# Antibody edits against a TrmO family methyltransferase domain

The target surface that this antibody covered was made mostly of loops, with a few helical residues, and it mixed hydrophobic side chains with acidic ones. The target was a TrmO family methyltransferase domain-containing protein from Gammaproteobacteria, and the binder was an Fv, a pair of heavy and light variable domains. All structures and binding effects described here were predicted by computation, and none was measured in a laboratory.

Target sequence: MQKLIDTNLTFIGKIHTPYESVDDCPCNIQQEGPLCKLSVEPQYQGELRGLKAGSAILILYWLGKPIDGVGYVALTDENEPGTFAMRTPFRPNPIGVAVVAIEKMEDNLVYVKGLDCLNGTELLDIKPAILHEYDASIQRNASLEGCDCDKPEVSCR

Starting design: VH: QVQLVQSGGGVVQPRRSLRLSCAASGFTFSGSIMHWVRQAPGKGLEWVAVIYQDGSNTYYADSVKGRFTVSRDNSKNTLYLQMNSLRAEDTSVYYCARLSFLLASGGGFTVVLKTWGQGTLVTVSS VL: QPVLTQPPSASGSPGQRVTISCSGSSSIFGKKYINWYQQLPGTAPKLLIYSNNLRPSGVPDRFSGSKSGTSASLAISGLQSEDEAVYYCAATGRSDLRTTVFGGGTKLTVL

Backbone model:
């Protein structure tokens, strides 16, 4: 009897960007980049309550195998960062992540700026962004010792 | 220590065959994309072939397509280049190289050939 | 047909700054990173610069790269006799798992 593991993902929508090929994608999230659109499936539209223009959100999306169908590529040089220290699509679970501000909302559509993925990328999830998890000062220090990650985002103002 | 050690070169007559080997150590070979690059005497670098990690996808330069076959044995951590119907213009030092993913500015990535074997001379002459 | 163009040679005296150019079409430079390889006599190429201007671990900071428009440059400051080598530019994009396009190489002579 094989062990049953429920690993089914449910995509909640699609991401629309101006990029039709990987070579057209920017290398990173662009704060003042082009307007992009999260199209949430109508059955999940009600779950957008509480989000508004100006809200910071963390989005998760499924990159698939966008470059020649190549999946996971193992670390090949011990003197270089491993896959988990990079945001490459060549990882066991090709989940993309971005933190963006909402520019506007229309029904099931959430508008953001500067995404770096292909047009039609599958959207996995939307979460509120928590300042302590991604503050640029945290990244610059290369340490989380100066950040209280146990406190609510409101207390970090 | 990441290392690629090559063998199998030599002098051969035109229209004969030769197989080059490239033995890998110090990294996960079975997860790596591997390349062959050659350099004719006194000339620049010329890309020859690539093989993806499971061996199922291979691509070749037009100059060698149909005559050369890249392959790998992941159980032996070894990359191969089978060279058939050799011509004088195939005379070169042949390098195996591993594709590396490096962090680029702004959190992106780039791909480069970072680890190279020492090179194997193949001379095709009558 | 060459896709990346380099001067065939360059020279400098010890302690000087030398630059080596690499040029190509706008389609290459608009979409690809420029890497630089150093090939010392009798050895395999060594990655010197990647992603236009980044240095791998172990490469001294007197080597620098830049890219502007349809041109890229490798600069070597504080030139040393051991810098005598052939230098190749190469272009790669994130989708270029299959091939690397090399420039023709520039032979640097230290006088």
């Amino acid at each position: 009897m094989q062990k049953l593991i429920d690993t089914n993902l449910t995509f909640i929508g699609k991401i629309h960007t101006p990029y039709e090929s990987v070579d057209d994608c920017p290398c990173n999230i662009q704060q003042e980049g082009p307007l992009c659109k999260l199209s949430v499936e109508p059955q999940y539209q009600g779950e957008l309550r509480g989000l508004k223009a100006g809200s910071a959100i963390l989005i998760l999306y499924w990159l698939g195998k966008p470059i020649d169908g190549v999946g996971y590529v193992a670390l090949t040089d011990e003197n270089e960062p491993g896959t988990f220290a990079m945001r490459t699509p060549f990882r066991p679970n090709p989940i993309g992540v971005a933190v963006v501000a909402i520019e506007k909302m229309e029904d099931n559509l959430v508008y953001v700026k500067g995404l770096d993925c292909l047009n039609g990328t599958e959207l996995l999830d939307i979460k509120p962004a928590i300042l302590h998890e991604y503050d640029a000062s945290i990244q610059r220090n290369a340490s989380l010792e100066g950040c209280d990650c146990d406190k609510p985002e409101v207390s970090c103002r | 220590q990441v290392q690629l050690v090559q063998s199998g070169g030599g002098v051969v007559q035109p229209r004969r065959s030769l197989r080059l080997s490239c033995a890998a150590s110090g990294f996960t070979f079975s997860g790596s994309i591997m390349h062959w690059v050659r350099q004719a005497p006194g000339k620049g670098l010329e890309w020859v072939a690539v093989i993806y990690q499971d061996g199922s996808n291979t691509y070749y330069a037009d100059s060698v397509k149909g005559r050369f076959t890249v392959s790998r044995d992941n159980s032996k951590n070894t990359l191969y280049l089978q060279m058939n119907s050799l011509r004088a213009e195939d005379t070169s030092v042949y390098y195996c190289a591993r594709l590396s993913f490096l962090l680029a500015s702004g959190g992106g990535f780039t791909v480069v050939l970072k680890t190279w074997g020492q090179g194997t001379l193949v001379t095709v002459s009558s | 047909q060459p896709v990346l163009t380099q001067p065939p040679s360059a020279s400098g005296s010890p302690g000087q700054r030398v630059t080596i150019s690499c040029s190509g079409s706008s389609s290459i430079f608009g979409k690809k990173y420029i890497n630089w390889y150093q090939q010392l006599p009798g050895t395999a190429p060594k990655l010197l610069i990647y992603s236009n201007n980044l240095r791998p671990s172990g490469v001294p900071d007197r080597f620098s790269g830049s890219k502007s428009g349809t041109s890229a440059s490798l600069a070597i400051s504080g030139l040393q006799s051991e810098d005598e080598a052939v230098y190749y530019c190469a272009a790669t994009g994130r989708s270029d798992l299959r091939t690397t396009v090399f420039g023709g190489g520039t032979k640097l002579t230290v006088l």

Binder residues are labelled heavy or light, and all others belong to the target. Numbering runs sequentially along each chain and follows no antibody scheme. Each variant was made from, and compared with, the working design, meaning the best design up to that point.

## Variant 1: heavy F101G, heavy G108R and light R98Q

With heavy F101G and G108R in CDR-H3 and light R98Q in CDR-L3, the variant ranked worse than the starting design. Heavy Phe101 had rested against target Val73 and Phe90, heavy Gly108 had grazed Cys27, and light Arg98 had formed a salt bridge with Asp68.

The variant could not be placed reliably on the target, so its contacts were unknown. Losing an aromatic ring, losing a charge pair or crowding a glycine site could each have contributed. The starting design remained the working design.

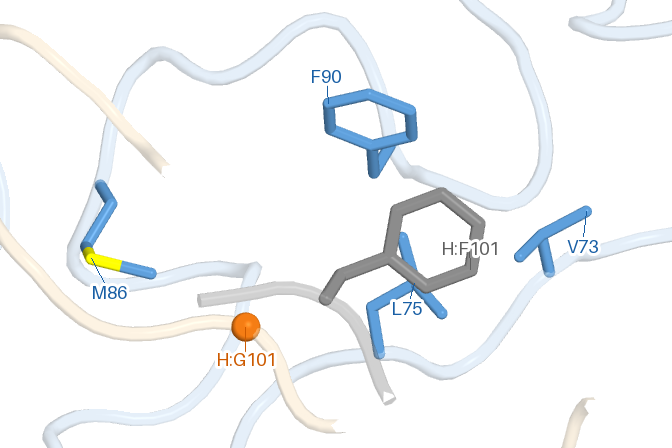
Heavy F101G, with the old side chain in gray, the new residue in orange and target Val73, Leu75, Met86 and Phe90 in blue. These views use one predicted model apiece and draw its polar contacts as dashes; the text goes by what most predictions agree on, which may be fewer bonds.

## Variant 2: heavy R98K and heavy L103P

The CDR-H3 edits heavy R98K and L103P were together predicted to improve binding. Heavy Lys98 kept the arginine's hydrogen bond to target Thr76, but its salt bridge went to Glu80 instead of Asp77. Heavy Pro103 touched Met86, as the leucine had, and also Pro81.

The binder shifted, and heavy Thr28 settled against Thr76 with a hydrogen bond between their backbones, while some packing on Val70 and Val73 was lost. Proline may have stiffened the loop in a useful shape, although neither edit was tested alone. Both entered the working design.

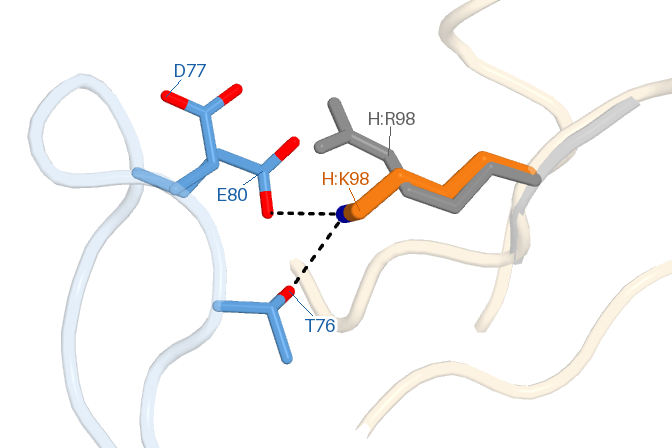
Heavy R98K beside target Thr76, Asp77 and Glu80, with the old binder laid onto the new pose.

## Variant 3: heavy I33F, heavy K98R and light L97F

Heavy I33F, the reversion heavy K98R and light L97F came next, and computed binding went up. In CDR-H1, heavy Ile33 had made no lasting contact, whereas phenylalanine reached target Val73. In CDR-L3, light Phe97 retained the leucine's contacts with Ile67 and Phe90 and added Val70. Heavy Arg98 kept the Glu80 salt bridge without the hydrogen bond to Thr76.

The larger rings plausibly covered this hydrophobic patch more fully, but the gain could not be divided among the edits. All three were carried forward.

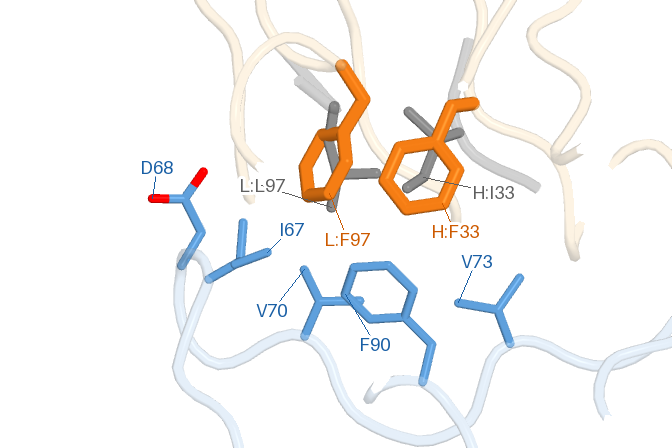
Light L97F and heavy I33F with target Ile67, Asp68, Val70, Val73 and Phe90.

## Variant 4: heavy L102K, light Y33K and light N52S

Combining heavy L102K with light Y33K and N52S made the modelled interface deteriorate sharply. Heavy Lys102 exchanged the leucine's packing on target Pro81 for a salt bridge with Glu80, while heavy Arg98 lost its own bridge to that residue. In CDR-L1, light Tyr33 had lain against Cys27, which the lysine only brushed. In CDR-L2, light Ser52 gave up a faint contact with Asp148.

The pose moved, breaking the backbone bond between heavy Thr28 and Thr76. The new charge pair may simply have displaced an existing one at the cost of nonpolar packing. These edits were dropped.

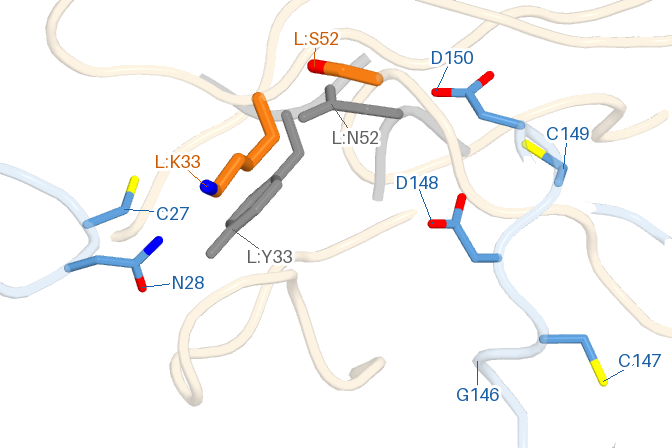
Light Y33K and N52S near target Cys27, Asn28 and the stretch from Gly146 to Asp150.

## Variant 5: heavy G108H, heavy F109L and light N52S

The variant carrying heavy G108H, heavy F109L and light N52S ranked far worse. Heavy Phe109 in CDR-H3 had spanned target Met86, Thr88, Pro89 and Phe90. Leucine picked up Leu75 but let go of Pro89 and Phe90. Heavy His108 packed against Cys27 and bonded to its backbone, where glycine had only skimmed Met86 and Arg87. Light Ser52 again had no stable partner.

As the binder shifted, heavy Thr28 left Thr76 and heavy Arg98 lost its Glu80 bridge. A broad ring probably suited heavy position 109 better, though the other edits could share the blame. The working design was unchanged.

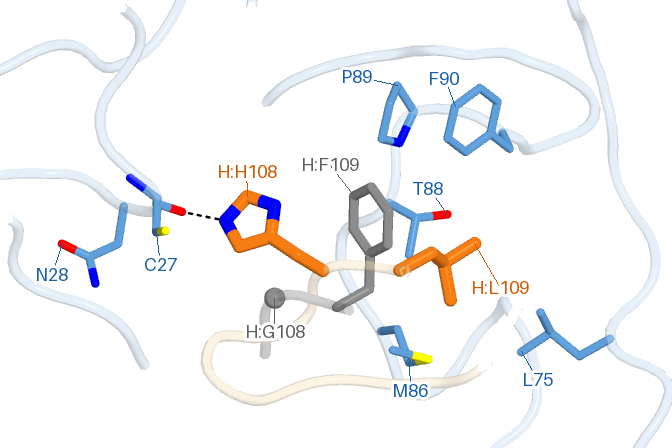
Heavy F109L and G108H among target Cys27, Leu75, Met86, Thr88, Pro89 and Phe90.

## Variant 6: heavy F101D and heavy L102I

Heavy F101D paired with L102I was computed to be strongly unfavorable. In the working design, heavy Phe101 sat among target Val73, Met86 and Phe90, and heavy Leu102 touched Pro81. No dependable arrangement emerged for the variant, and it was set aside.

Burying a carboxylate among nonpolar groups is generally costly, which made the aspartate the likelier cause. Variant 1 had also removed this ring and lacked a reliable pose, but neither variant changed it alone.

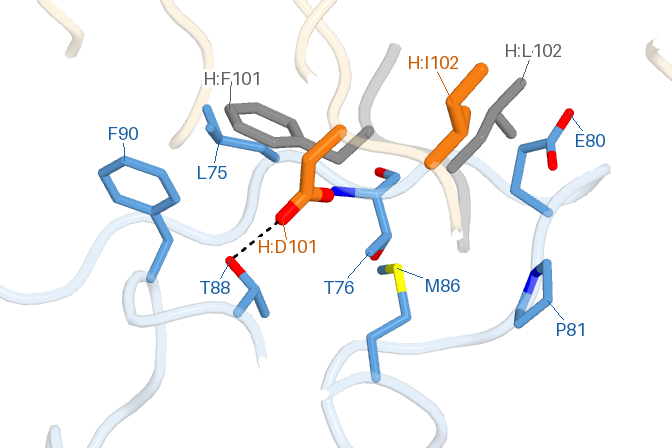
Heavy F101D and L102I with target Leu75, Glu80, Pro81, Met86 and Phe90.

## Variant 7: heavy A104Y, heavy S105Y and light N53L

After heavy A104Y, heavy S105Y and light N53L, computed binding went down steeply. The new side chains all reached the target's C-terminal segment. Heavy Tyr104 bonded to the backbone of Asp148 and Cys149, where alanine had had no steady partner. Heavy Tyr105 traded Cys147 for Pro152 and Cys156, and light Leu53 replaced a slight touch on Cys147 with packing on Pro152.

Meanwhile the pose changed, heavy Phe101 and Phe109 both lost Met86, and the heavy Thr28 backbone bond broke. The added contacts apparently did not repay that disruption, and none of the edits was kept.

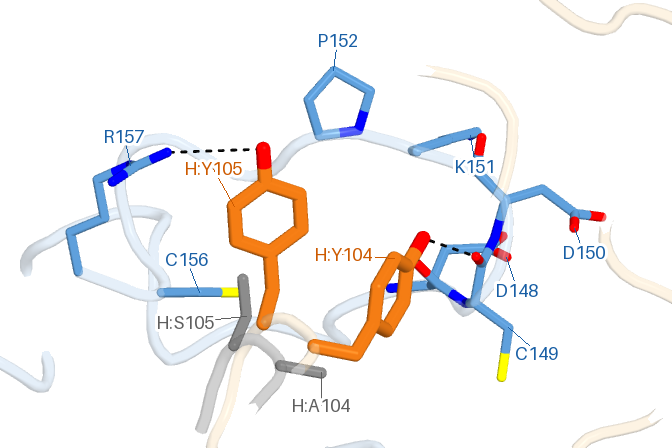
Heavy S105Y and A104Y alongside target Asp148, Cys149, Pro152 and Cys156.

## Variant 8: heavy T28P, heavy S105G and light N52V

Heavy T28P, heavy S105G and light N52V were jointly predicted to impair binding. Heavy Thr28 in CDR-H1 had packed against target Thr76 and bonded to its backbone, but proline made only glancing contact with Thr76 and Asp77. Heavy Gly105 lost the serine's packing on Cys147, and light Val52 stayed at the fringe of Asp148.

Proline has no amide hydrogen and restricts the backbone, so it may have been unable to sustain the pairing with Thr76. The pose also shifted, and the cause was not isolated. The working design stood.

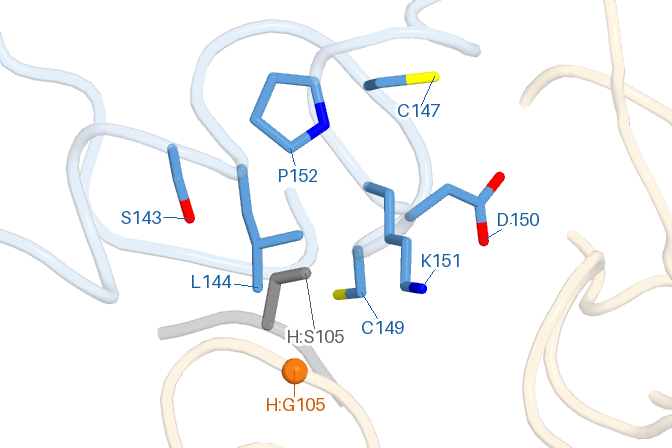
Heavy S105G near target Ser143, Leu144, Cys147 and Pro152.

## Variant 9: heavy F27H, heavy Y59N and heavy G106R

With heavy F27H, Y59N and G106R, one in each heavy CDR, the modelled interface deteriorated. Heavy His27 was as marginal at target Thr76 as the phenylalanine had been, and heavy Asn59 lost a weak touch on Asp68. Heavy Arg106 made a backbone hydrogen bond to Asn28 that the glycine had lacked.

These small local changes did not readily explain the result, although the heavy Thr28 bond to Thr76 disappeared again. The edits were discarded.

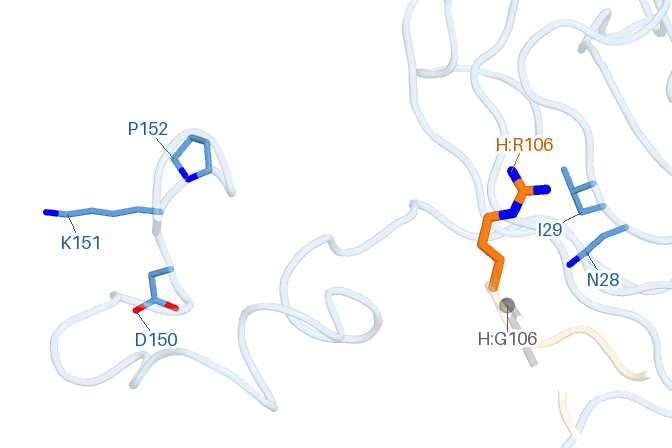
Heavy G106R with target Asn28, Ile29, Asp150, Lys151 and Pro152.

## Variant 10: light F97S

The single edit light F97S ranked far worse. The phenylalanine had covered target Ile67, Val70 and Phe90, and serine held none of them. The binder moved, separating heavy Phe33 from Val73 and heavy Phe109 from Phe90, and breaking the heavy Thr28 backbone bond.

This suggested that a large hydrophobic side chain at light position 97 helped seat both chains, a role that a small polar group could not fill. Light Phe97 was retained.

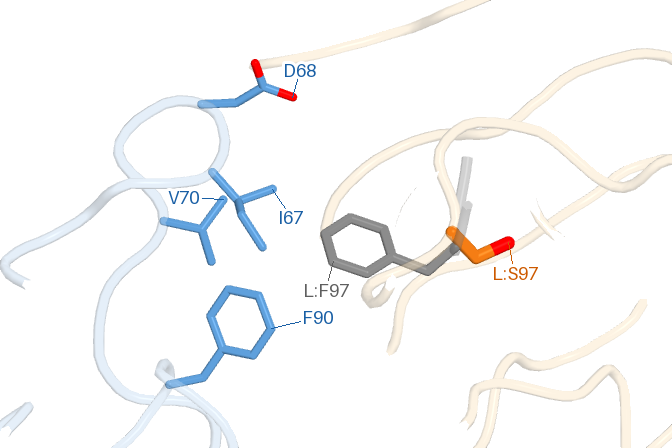
Light F97S facing target Ile67, Asp68, Val70 and Phe90.

## Variant 11: heavy S105T and light L54N

Heavy S105T with light L54N left computed binding about the same. Heavy Thr105 no longer packed against target Cys147 and only grazed Asn28. Light position 54, in CDR-L2, made no persistent contact as either residue.

The Cys147 contact therefore seemed to contribute little. Neither edit was adopted.

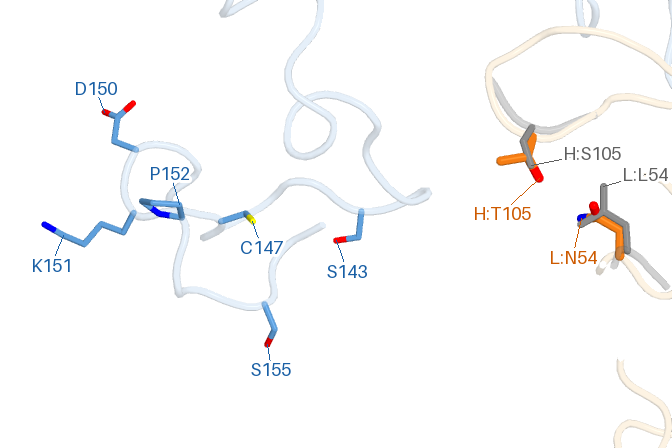
Heavy S105T and light L54N with target Ser143, Cys147, Asp150, Pro152 and Ser155.

## Variant 12: heavy F33Y

On its own, heavy F33Y was predicted to impair binding severely. The ring moved from target Val73 to Val70, the pose shifted, and light Phe97 lost its contact with Ile67.

Tyrosine differs from phenylalanine only by a hydroxyl. That group probably found too little room or no polar partner in this hydrophobic patch. The working design kept heavy Phe33.

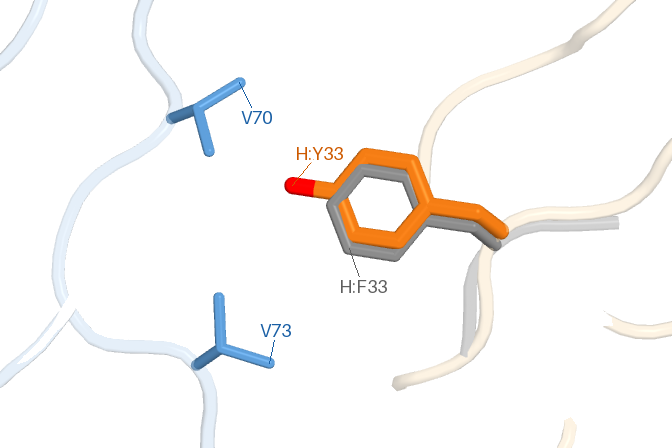
Heavy F33Y next to target Val70 and Val73.

## Variant 13: light R94H

Light R94H in CDR-L3 ranked roughly level with the working design. The arginine had touched target Cys27 and held Asp116 through a salt bridge and a hydrogen bond to its backbone. Histidine instead lay along Cys25, Pro26 and Cys27 and bonded to the Pro26 backbone, while light Ser95 lost a hydrogen bond to Asp23.

The two sets of contacts appeared to be of similar worth. Light Arg94 stayed.

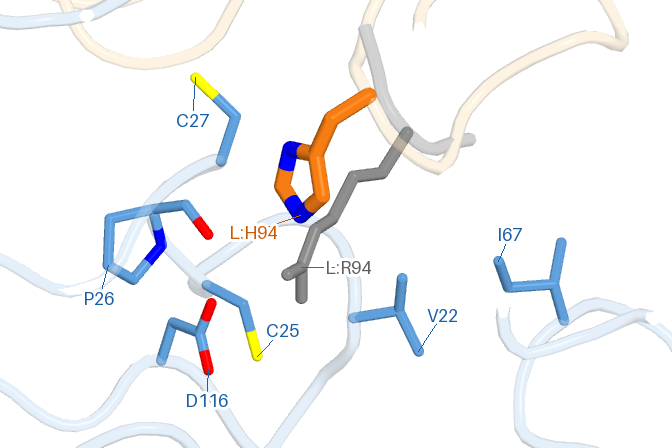
Light R94H with target Cys25, Pro26, Cys27 and Asp116.

## Variant 14: heavy S105R

Heavy S105R was computed to be unfavorable. Arginine preserved the serine's contact with target Cys147 and extended to Cys156, but the backbone bond between heavy Thr28 and Thr76 was lost.

Threonine had been tolerated here, so the added length or charge may have disturbed how the binder sat. The edit was not carried forward.

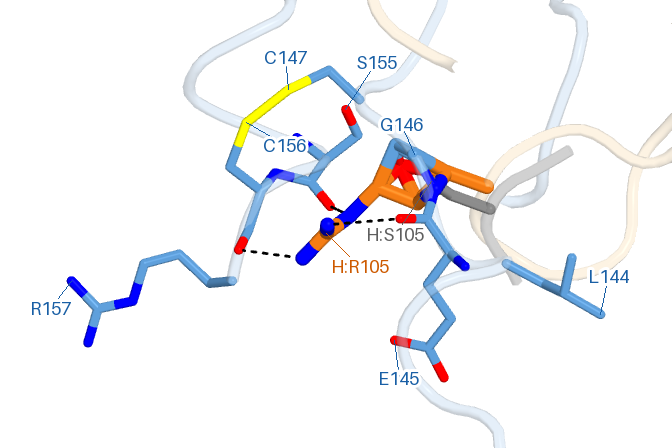
Heavy S105R near target Leu144, Glu145, Cys147, Cys156 and Arg157.

## Variant 15: light D96Y

With light D96Y in CDR-L3, the modelled interface improved. The aspartate had made no sustained contact, whereas tyrosine packed against target Val22, Ile67 and Phe90. In the adjusted pose, heavy Phe33 added Val70, heavy Phe109 added Arg87 and light Lys31 added Pro26. Light Arg94 released Cys27 and Asp116.

Replacing an unpaired charge with an aromatic ring likely extended the hydrophobic cluster around light Phe97. This variant became the working design.

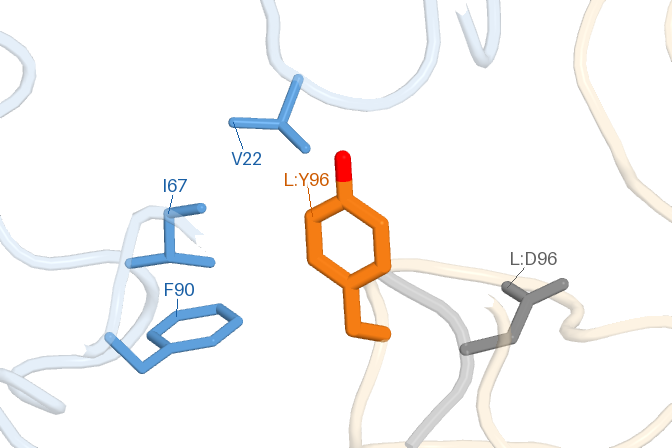
Light D96Y with target Val22, Ile67 and Phe90.

## The final design

Variant 15 was the best overall and ranked far better than the start, with moderate confidence in its predicted interface. It carried heavy I33F, heavy L103P, light D96Y and light L97F, since heavy position 98 had returned to arginine.

Final design: VH: QVQLVQSGGGVVQPRRSLRLSCAASGFTFSGSFMHWVRQAPGKGLEWVAVIYQDGSNTYYADSVKGRFTVSRDNSKNTLYLQMNSLRAEDTSVYYCARLSFLPASGGGFTVVLKTWGQGTLVTVSS VL: QPVLTQPPSASGSPGQRVTISCSGSSSIFGKKYINWYQQLPGTAPKLLIYSNNLRPSGVPDRFSGSKSGTSASLAISGLQSEDEAVYYCAATGRSYFRTTVFGGGTKLTVL

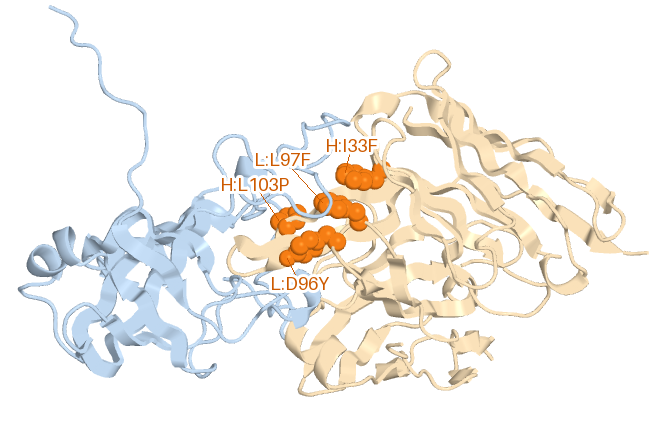
The whole final complex, with the target in pale blue, the binder in pale orange and side chains that differ from the start as orange spheres.

## What this target wants from a binder

The predictions favored aromatic side chains over the hydrophobic surface around target Phe90. Light Tyr96 and Phe97 covered the Ile67 side, heavy Phe33 covered Val70 and Val73, and heavy Phe101 and Phe109 covered the Met86 side. Single edits supported tyrosine at light 96 and phenylalanine at light 97 and heavy 33, while the evidence for heavy 101 and 109 came from combined edits.

Around that core, the favored model placed nonpolar heavy Leu102 and Pro103 on Pro81, and light Tyr33 on Cys27. Basic residues met the acidic ones: heavy Arg98 and Lys114 at Glu80, light Lys31 at Asp24 and light Arg98 at Asp68. The backbone bond from heavy Thr28 to Thr76 looked worth preserving, since many poorer variants lost it.

The predictions argued against small or charged residues in the aromatic core, a hydroxyl on heavy Phe33, and bulky CDR-H3 side chains that reached for the target's C-terminal segment at the expense of established contacts.